# Fitting a nanobody to an aspartic protease

The target is a clan AA aspartic protease from the TACK group, possibly just one domain of it: MGIRVRVRIVVGERSLETSALLNSGFESDEPDVCIPVALARRLGLWPPQEVRGEDAFTAGGEVTLYVLSAQARIQLLAGGEVKSEAACVLVVNPYVDEVLLSDYVMDELGVVALSFRRGLWRHASDPPSTVRESEKPEYW

Our starting binder is this nanobody: QLQLVESGGGLVQAGGSMRLSCAASGSISNENMGWHRQAPGKQRELVAAIGPRSTFYDDSVKGRFTISRDNTKNTVYLQMNSLKVEDTAVYYCARFDISRGFRLYWGQGTQVTVSS

The two are predicted to dock like this:
Amino acid sequence: MGIRVRVRIVVGERSLETSALLNSGFESDEPDVCIPVALARRLGLWPPQEVRGEDAFTAGGEVTLYVLSAQARIQLLAGGEVKSEAACVLVVNPYVDEVLLSDYVMDELGVVALSFRRGLWRHASDPPSTVRESEKPEYW
Amino acid sequence: QLQLVESGGGLVQAGGSMRLSCAASGSISNENMGWHRQAPGKQRELVAAIGPRSTFYDDSVKGRFTISRDNTKNTVYLQMNSLKVEDTAVYYCARFDISRGFRLYWGQGTQVTVSS
Repeated sequence: MGIRVRVRIVVGERSLETSALLNSGFESDEPDVCIPVALARRLGLWPPQEVRGEDAFTAGGEVTLYVLSAQARIQLLAGGEVKSEAACVLVVNPYVDEVLLSDYVMDELGVVALSFRRGLWRHASDPPSTVRESEKPEYW
Repeated sequence: QLQLVESGGGLVQAGGSMRLSCAASGSISNENMGWHRQAPGKQRELVAAIGPRSTFYDDSVKGRFTISRDNTKNTVYLQMNSLKVEDTAVYYCARFDISRGFRLYWGQGTQVTVSS
């Protein structure tokens, strides 16, 4: 199960929409959005131009994650409109096939989880009685 | 906790082939599995990964290595062809868990030595 929300990822002139899983991912003080290699390729971001400094590192000790230097934004989509938007750090993870949102990005976008098991959430700006349902998975 | 045991490593001449196996103590059908390697004095690096719906290969091994799985045997394989001296490393099987803070679970490793 889990909670998935519709998002648009924006890098320069490029963008795409996908469902994204609300998951704690790796814990970070940064607005990390974990993306599959296939999605990074679709955005013209794969392979990274350079692998040094901030472009790639091992997170969680043993997993190589590719932190992209491109400036990115993520938009939360609900009801056919942009509900909120935040700057984000795109992190390519070769192990995953869907987009994962960090706890940091969830908070920045105003996503409030109501039930992970039932797939229920709301936005911080929603009327008090609004309950939203999880989107279907989208795999890359 | 899922136990991972690698086998199949050894000495091989450059240009040769070798298949590594990783036996898991439980089901891997919905797991994200991978092979990493660590050469002397280098950081451990991801070589190939396999999930329920996708595979990934590092550019250095594309076209030469093939990752596969047999879910009925709870086993992941790494077929390594056209081996180079640069492929010399300890190879580790891994399971990647996205549900609890991006955890990796490792096997003990198996040595692959490619001689010129």

Nothing here is measured in a lab: every structure and outcome is a computed prediction. Numbering runs sequentially along each chain, without an antibody scheme.

Look first at the site. The target's Pro94 and Tyr95 sit against the nanobody's framework and CDR2, and its Asp97 forms a salt bridge with binder Arg53. CDR3 reaches across target Val63 to a hydrophobic patch of Phe26, Cys34 and Leu100. Each mutant is built on the running best and compared with it.

## The Tyr95 loop and the Phe26 patch

Should the binder carry Asn32→Trp + Met33→Tyr + Ile98→Gln, its predicted affinity holds roughly steady. In CDR1, Trp32 covers target Tyr95, Val96 and Asp97 and hydrogen-bonds to the backbone of Tyr95, a residue the asparagine only grazes. Binder position 33 stays peripheral, and Gln98 meets target Leu100 as isoleucine does. The added contacts bring no net gain, so we keep the starting design.

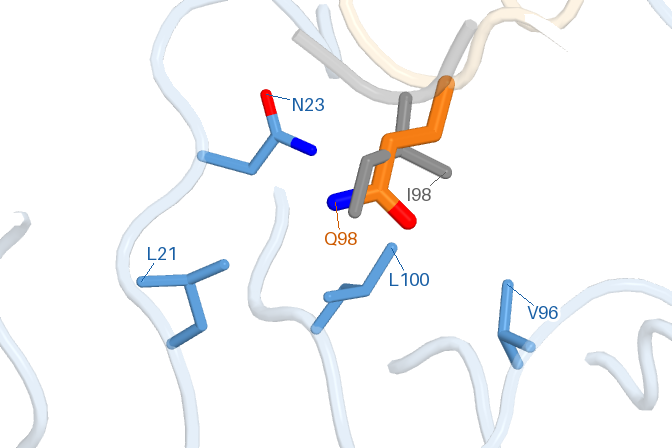
Ile98→Gln, with the old side chain gray, the new one orange, and target residues including Asn23, Val96 and Leu100 blue. These views use one predicted model apiece and draw its polar contacts as dashes; some don't hold up in repeat predictions, and the text doesn't count them.

The modelled interaction of Gly34→Asp + Ser54→Ile + Phe102→Tyr loses strength against the running best. Binder Asp34 gains a hydrogen bond to target Tyr95, and Ile54 leans on the same residue. But the nanobody sits differently, and its Tyr102 keeps target Phe26 while trading Cys34 and Leu100 for Val91. A hydroxyl may suit that greasy patch poorly, though any of the replacements could cause the shift.

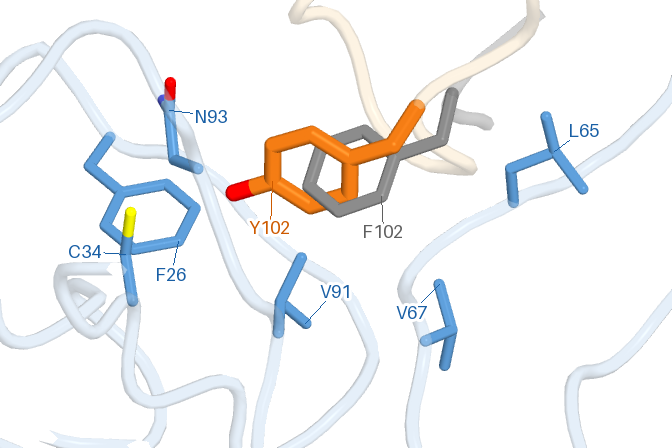
Phe102→Tyr near target Phe26, Cys34 and Val91, with the old binder laid onto the new pose.

If Asn32→Tyr + Phe102→Trp is introduced, the computed verdict for binding is improvement. Binder Tyr32 lies along target Tyr95, Val96 and Asp97, hydrogen-bonding to the aspartate. In CDR3, Trp102 keeps the phenylalanine's target partners, adds Thr58 and Leu65, and hydrogen-bonds to Asn23 and Thr58. Both rings offer a broad surface with a polar group, so either may help. This becomes the running best.

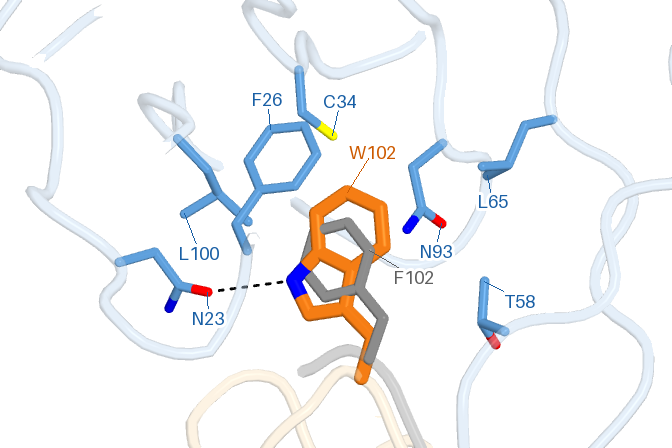
Phe102→Trp among target Asn23, Phe26, Cys34, Thr58, Leu65 and Leu100.

## CDR3 and the strand around Val63

Assuming the binder acquires Trp102→Leu + Arg103→Ser, we expect a complex about as stable as before. Of the tryptophan's target partners, leucine retains only Leu65, and serine gives up the arginine's contacts with target Ala59 and Gly60. The contacts don't explain why this costs so little. Neither replacement is kept.

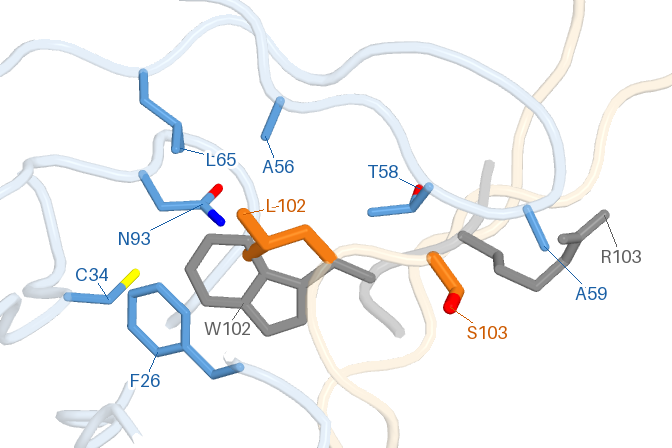
Trp102→Leu + Arg103→Ser beside target Phe26, Thr58, Ala59 and Leu65.

For Arg53→Ser + Leu104→Val, the direction of predicted binding is steeply downward. In the running best, Arg53 rests on target Tyr139, and Leu104 fits against target Glu62, Val63 and Tyr95. Shorter side chains may fail to reach these partners, but the mutant cannot be placed reliably, so its contacts are unknown.

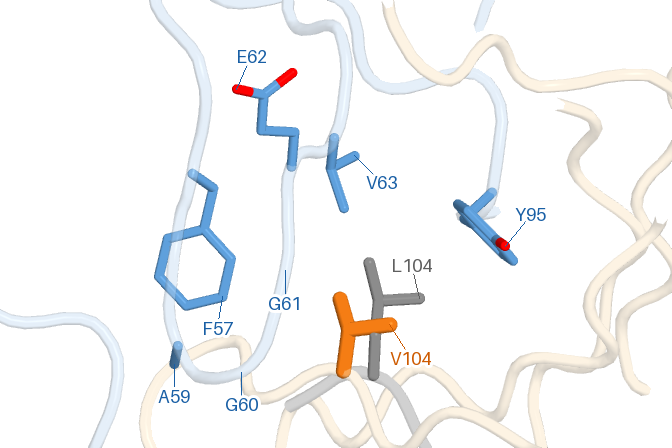
Leu104→Val with target Glu62, Val63 and Tyr95.

With Tyr32→Phe + Trp102→Leu + Leu104→Tyr, binding is predicted to deteriorate sharply. Lacking a hydroxyl, binder Phe32 loses the hydrogen bond to target Asp97. Leu102 holds only target Phe26, and the bulkier Tyr104 exchanges target Glu62 for Thr58. Since leucine at 102 is tolerated in an earlier mutant, suspicion falls on the other two replacements.

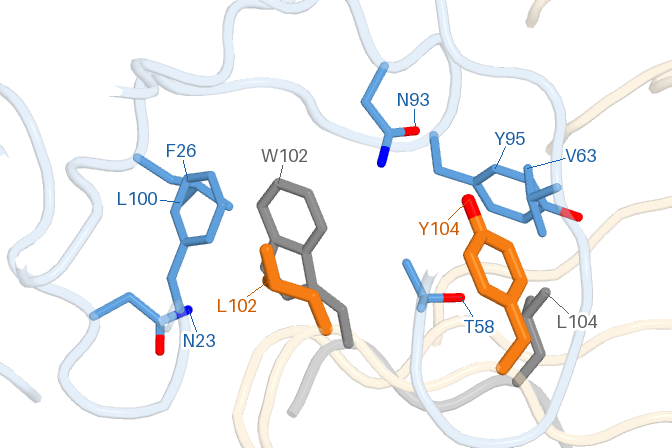
Trp102→Leu + Leu104→Tyr near target Phe26, Thr58, Val63 and Tyr95.

## Around Asp97 and Glu62

Should the binder carry Ser54→Asn + Ile98→Val + Arg103→Lys, its predicted affinity rises. Where serine merely brushes target Asp97, Asn54 in CDR2 settles against it and hydrogen-bonds to the backbone of target Tyr95 and Val96. Binder Val98 preserves the isoleucine's contacts with target Asn23 and Leu100, while Lys103 finds no lasting partner. The amide's new bonds are a plausible cause, and all three replacements go forward.

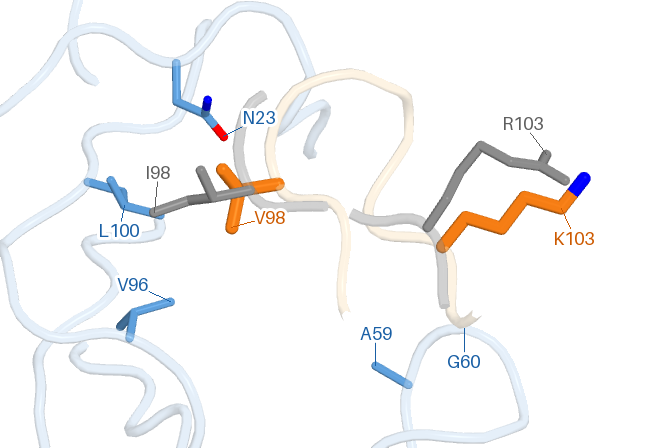
Ile98→Val + Arg103→Lys with target Asn23, Ala59, Gly60 and Leu100.

The modelled interaction of Ser99→Asp + Leu104→Lys is far weaker than that of the running best. Binder position 99 stays at the margin. Lys104 hydrogen-bonds to the backbone of target Glu62 but leaves Tyr95, and binder Trp102 loses target Asn23 and Leu100. A charge probably sits badly in the leucine's largely hydrophobic niche.

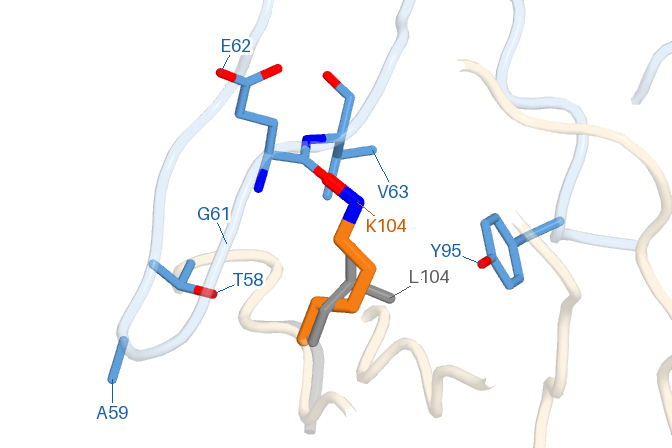
Leu104→Lys beside target Gly61, Glu62, Val63 and Tyr95.

If Tyr32→Lys + Arg53→Met is introduced, the computed verdict for binding is severe impairment. The salt bridge to target Asp97 passes from binder position 53 to Lys32, while Met53 still touches target Tyr139. Gone are the tyrosine's ring and the bond from binder Asn54 to the backbone of target Tyr95. Pairing the charge is apparently not enough to hold this loop.

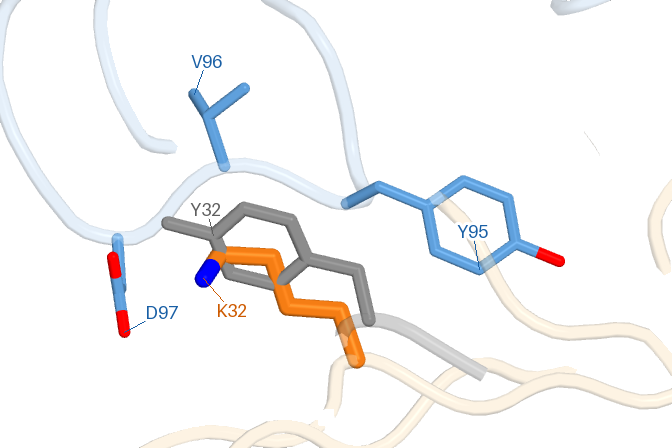
Tyr32→Lys with target Tyr95, Val96 and Asp97.

Assuming the binder acquires Asn54→Lys + Phe56→Trp, we expect a less stable complex. Lys54 keeps the hydrogen bond to the backbone of target Val96 but drops the one to Tyr95. Trp56, although larger, retains target Pro94 and loses Val37, and binder Trp102 loses its bond to target Asn23. The smaller CDR2 pair seems the closer fit.

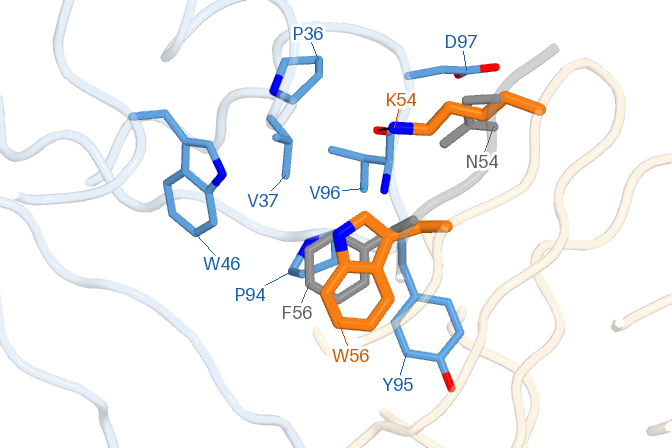
Asn54→Lys + Phe56→Trp near target Val37, Pro94, Tyr95 and Val96.

## The CDR3 tip and the Asn23 loop

For Phe96→Tyr + Ser99→Arg + Gly101→Tyr, predicted binding moves in no clear direction. The hydroxyl-bearing Tyr96 adds a hydrogen bond to target Asn93, and binder Arg99 remains peripheral. Unlike glycine, Tyr101 reaches target Phe26, Cys34, Leu65 and Leu100, but its neighbour Trp102 loses target Asn23 and Cys34. The two rings may compete for one patch. The running best stands.

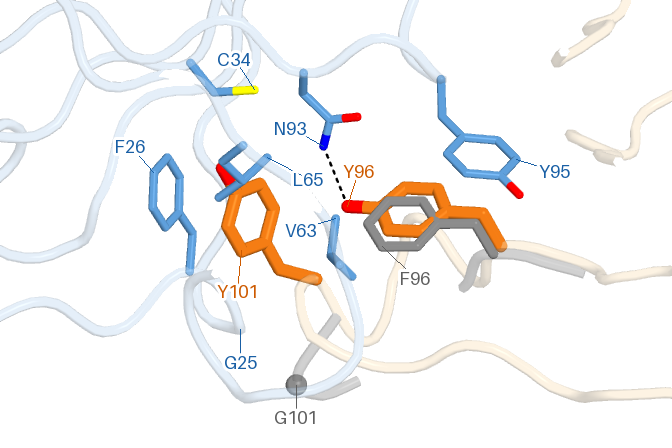
Phe96→Tyr + Gly101→Tyr among target Phe26, Cys34, Leu65, Asn93 and Tyr95.

With Ser99→Gly + Arg100→Pro, binding is predicted to improve. Neither position makes much contact before or after, so watch the neighbours. Binder Gly101 gains a backbone-to-backbone hydrogen bond with target Ser24, and Trp102 gains another with target Ala59 while resting on Thr58. Flexible glycine beside rigid proline may favor a turn that lines up these backbones. We carry both forward.

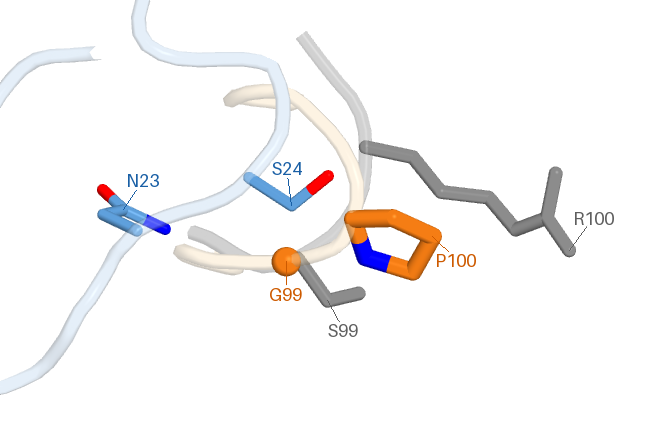
Ser99→Gly + Arg100→Pro beside target Asn23 and Ser24.

## CDR1 and CDR3 across the site

Should the binder carry Tyr32→Leu + Gly34→Pro + Gly101→Ala, its predicted affinity falls a long way. No dependable bound structure emerges, so we can only infer why. Leucine cannot reproduce the tyrosine's side-chain hydrogen bonding near target Asp97, proline may distort the backbone near target Tyr95, and alanine may disturb the turn that meets target Ser24.

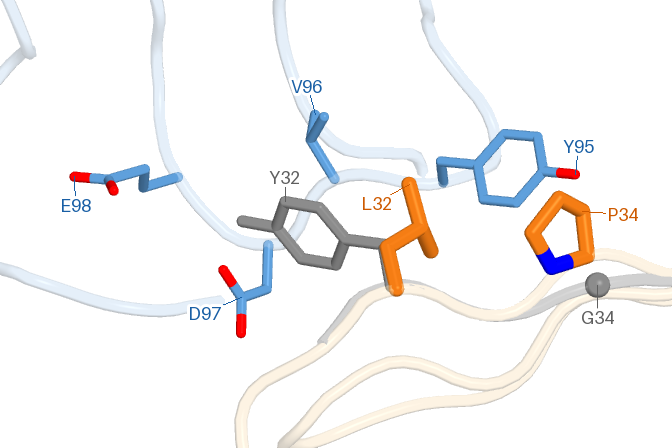
Tyr32→Leu + Gly34→Pro near target Tyr95, Val96 and Asp97, with the mutant laid onto the earlier design's pose.

The modelled interaction of Phe96→Val + Leu104→Tyr loses a great deal of strength. The smaller valine keeps target Tyr95 but no longer reaches target Val96. Binder Tyr104 loses target Gly61 and the backbone bond to Ala59, and CDR3's hydrogen bonds to target Asn23 and Ser24 disappear too. Moving bulk from one side of CDR3 to the other may unseat the loop.

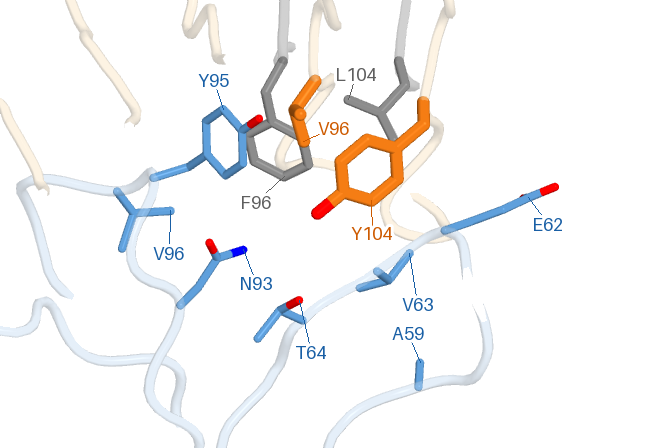
Phe96→Val + Leu104→Tyr with target Ala59, Val63, Tyr95 and Val96.

If Tyr32→Arg + Trp102→Phe is introduced, the computed verdict for binding is impairment. Despite its charge, Arg32 forms no salt bridge with target Asp97 and touches only Tyr95. Phe102 stays on the hydrophobic patch but loses target Thr58, Leu65 and the bonds to Asn23 and Ala59. Binder Asn54 and Gly101 also lose their bonds to the target backbone, suggesting that one or both original rings support their neighbours.

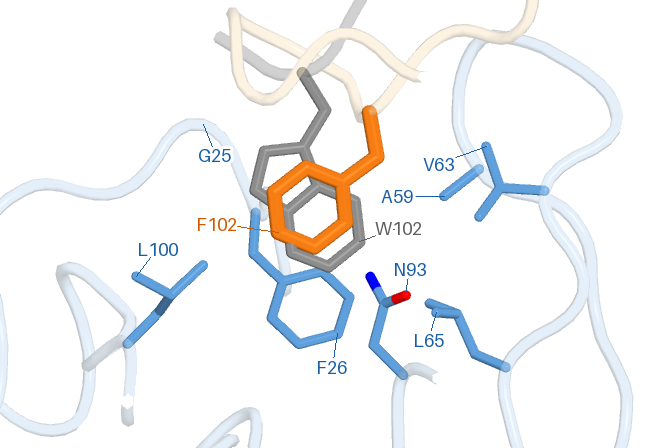
Trp102→Phe among target Phe26, Ala59, Val63, Leu65 and Leu100.

## The whole interface

The overall best combines Asn32→Tyr + Ser54→Asn + Ile98→Val + Ser99→Gly + Arg100→Pro + Phe102→Trp + Arg103→Lys. It has a confidently modelled interface and is predicted to bind far better than the start.

Here is its sequence: QLQLVESGGGLVQAGGSMRLSCAASGSISNEYMGWHRQAPGKQRELVAAIGPRNTFYDDSVKGRFTISRDNTKNTVYLQMNSLKVEDTAVYYCARFDVGPGWKLYWGQGTQVTVSS

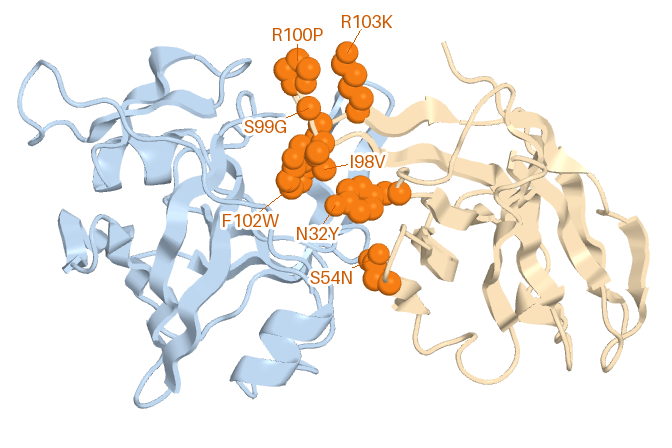
The final complex, with the target pale blue, the binder pale orange, and side chains that differ from the start as orange spheres.

So what does this target want? Every replacement comes with others, so individual roles remain inferences. The predictions favor enclosing target Tyr95 with binder His36, Leu46, Ala49, Phe96 and Leu104. Along the same target loop, they favor a hydrogen-bonding tyrosine at binder position 32, arginine at 53 to pair with target Asp97, a small amide at 54 and phenylalanine at 56.

In CDR3, they favor a hydrophobic side chain at 102, where tryptophan reaches widest although leucine can be tolerated, and a Gly99–Pro100–Gly101 turn that allows backbone pairing with target Ser24 and Ala59. They argue against positive charge at binder position 32 and, most consistently, against disturbing Leu104: every mutant with valine, tyrosine or lysine there is predicted to bind far worse.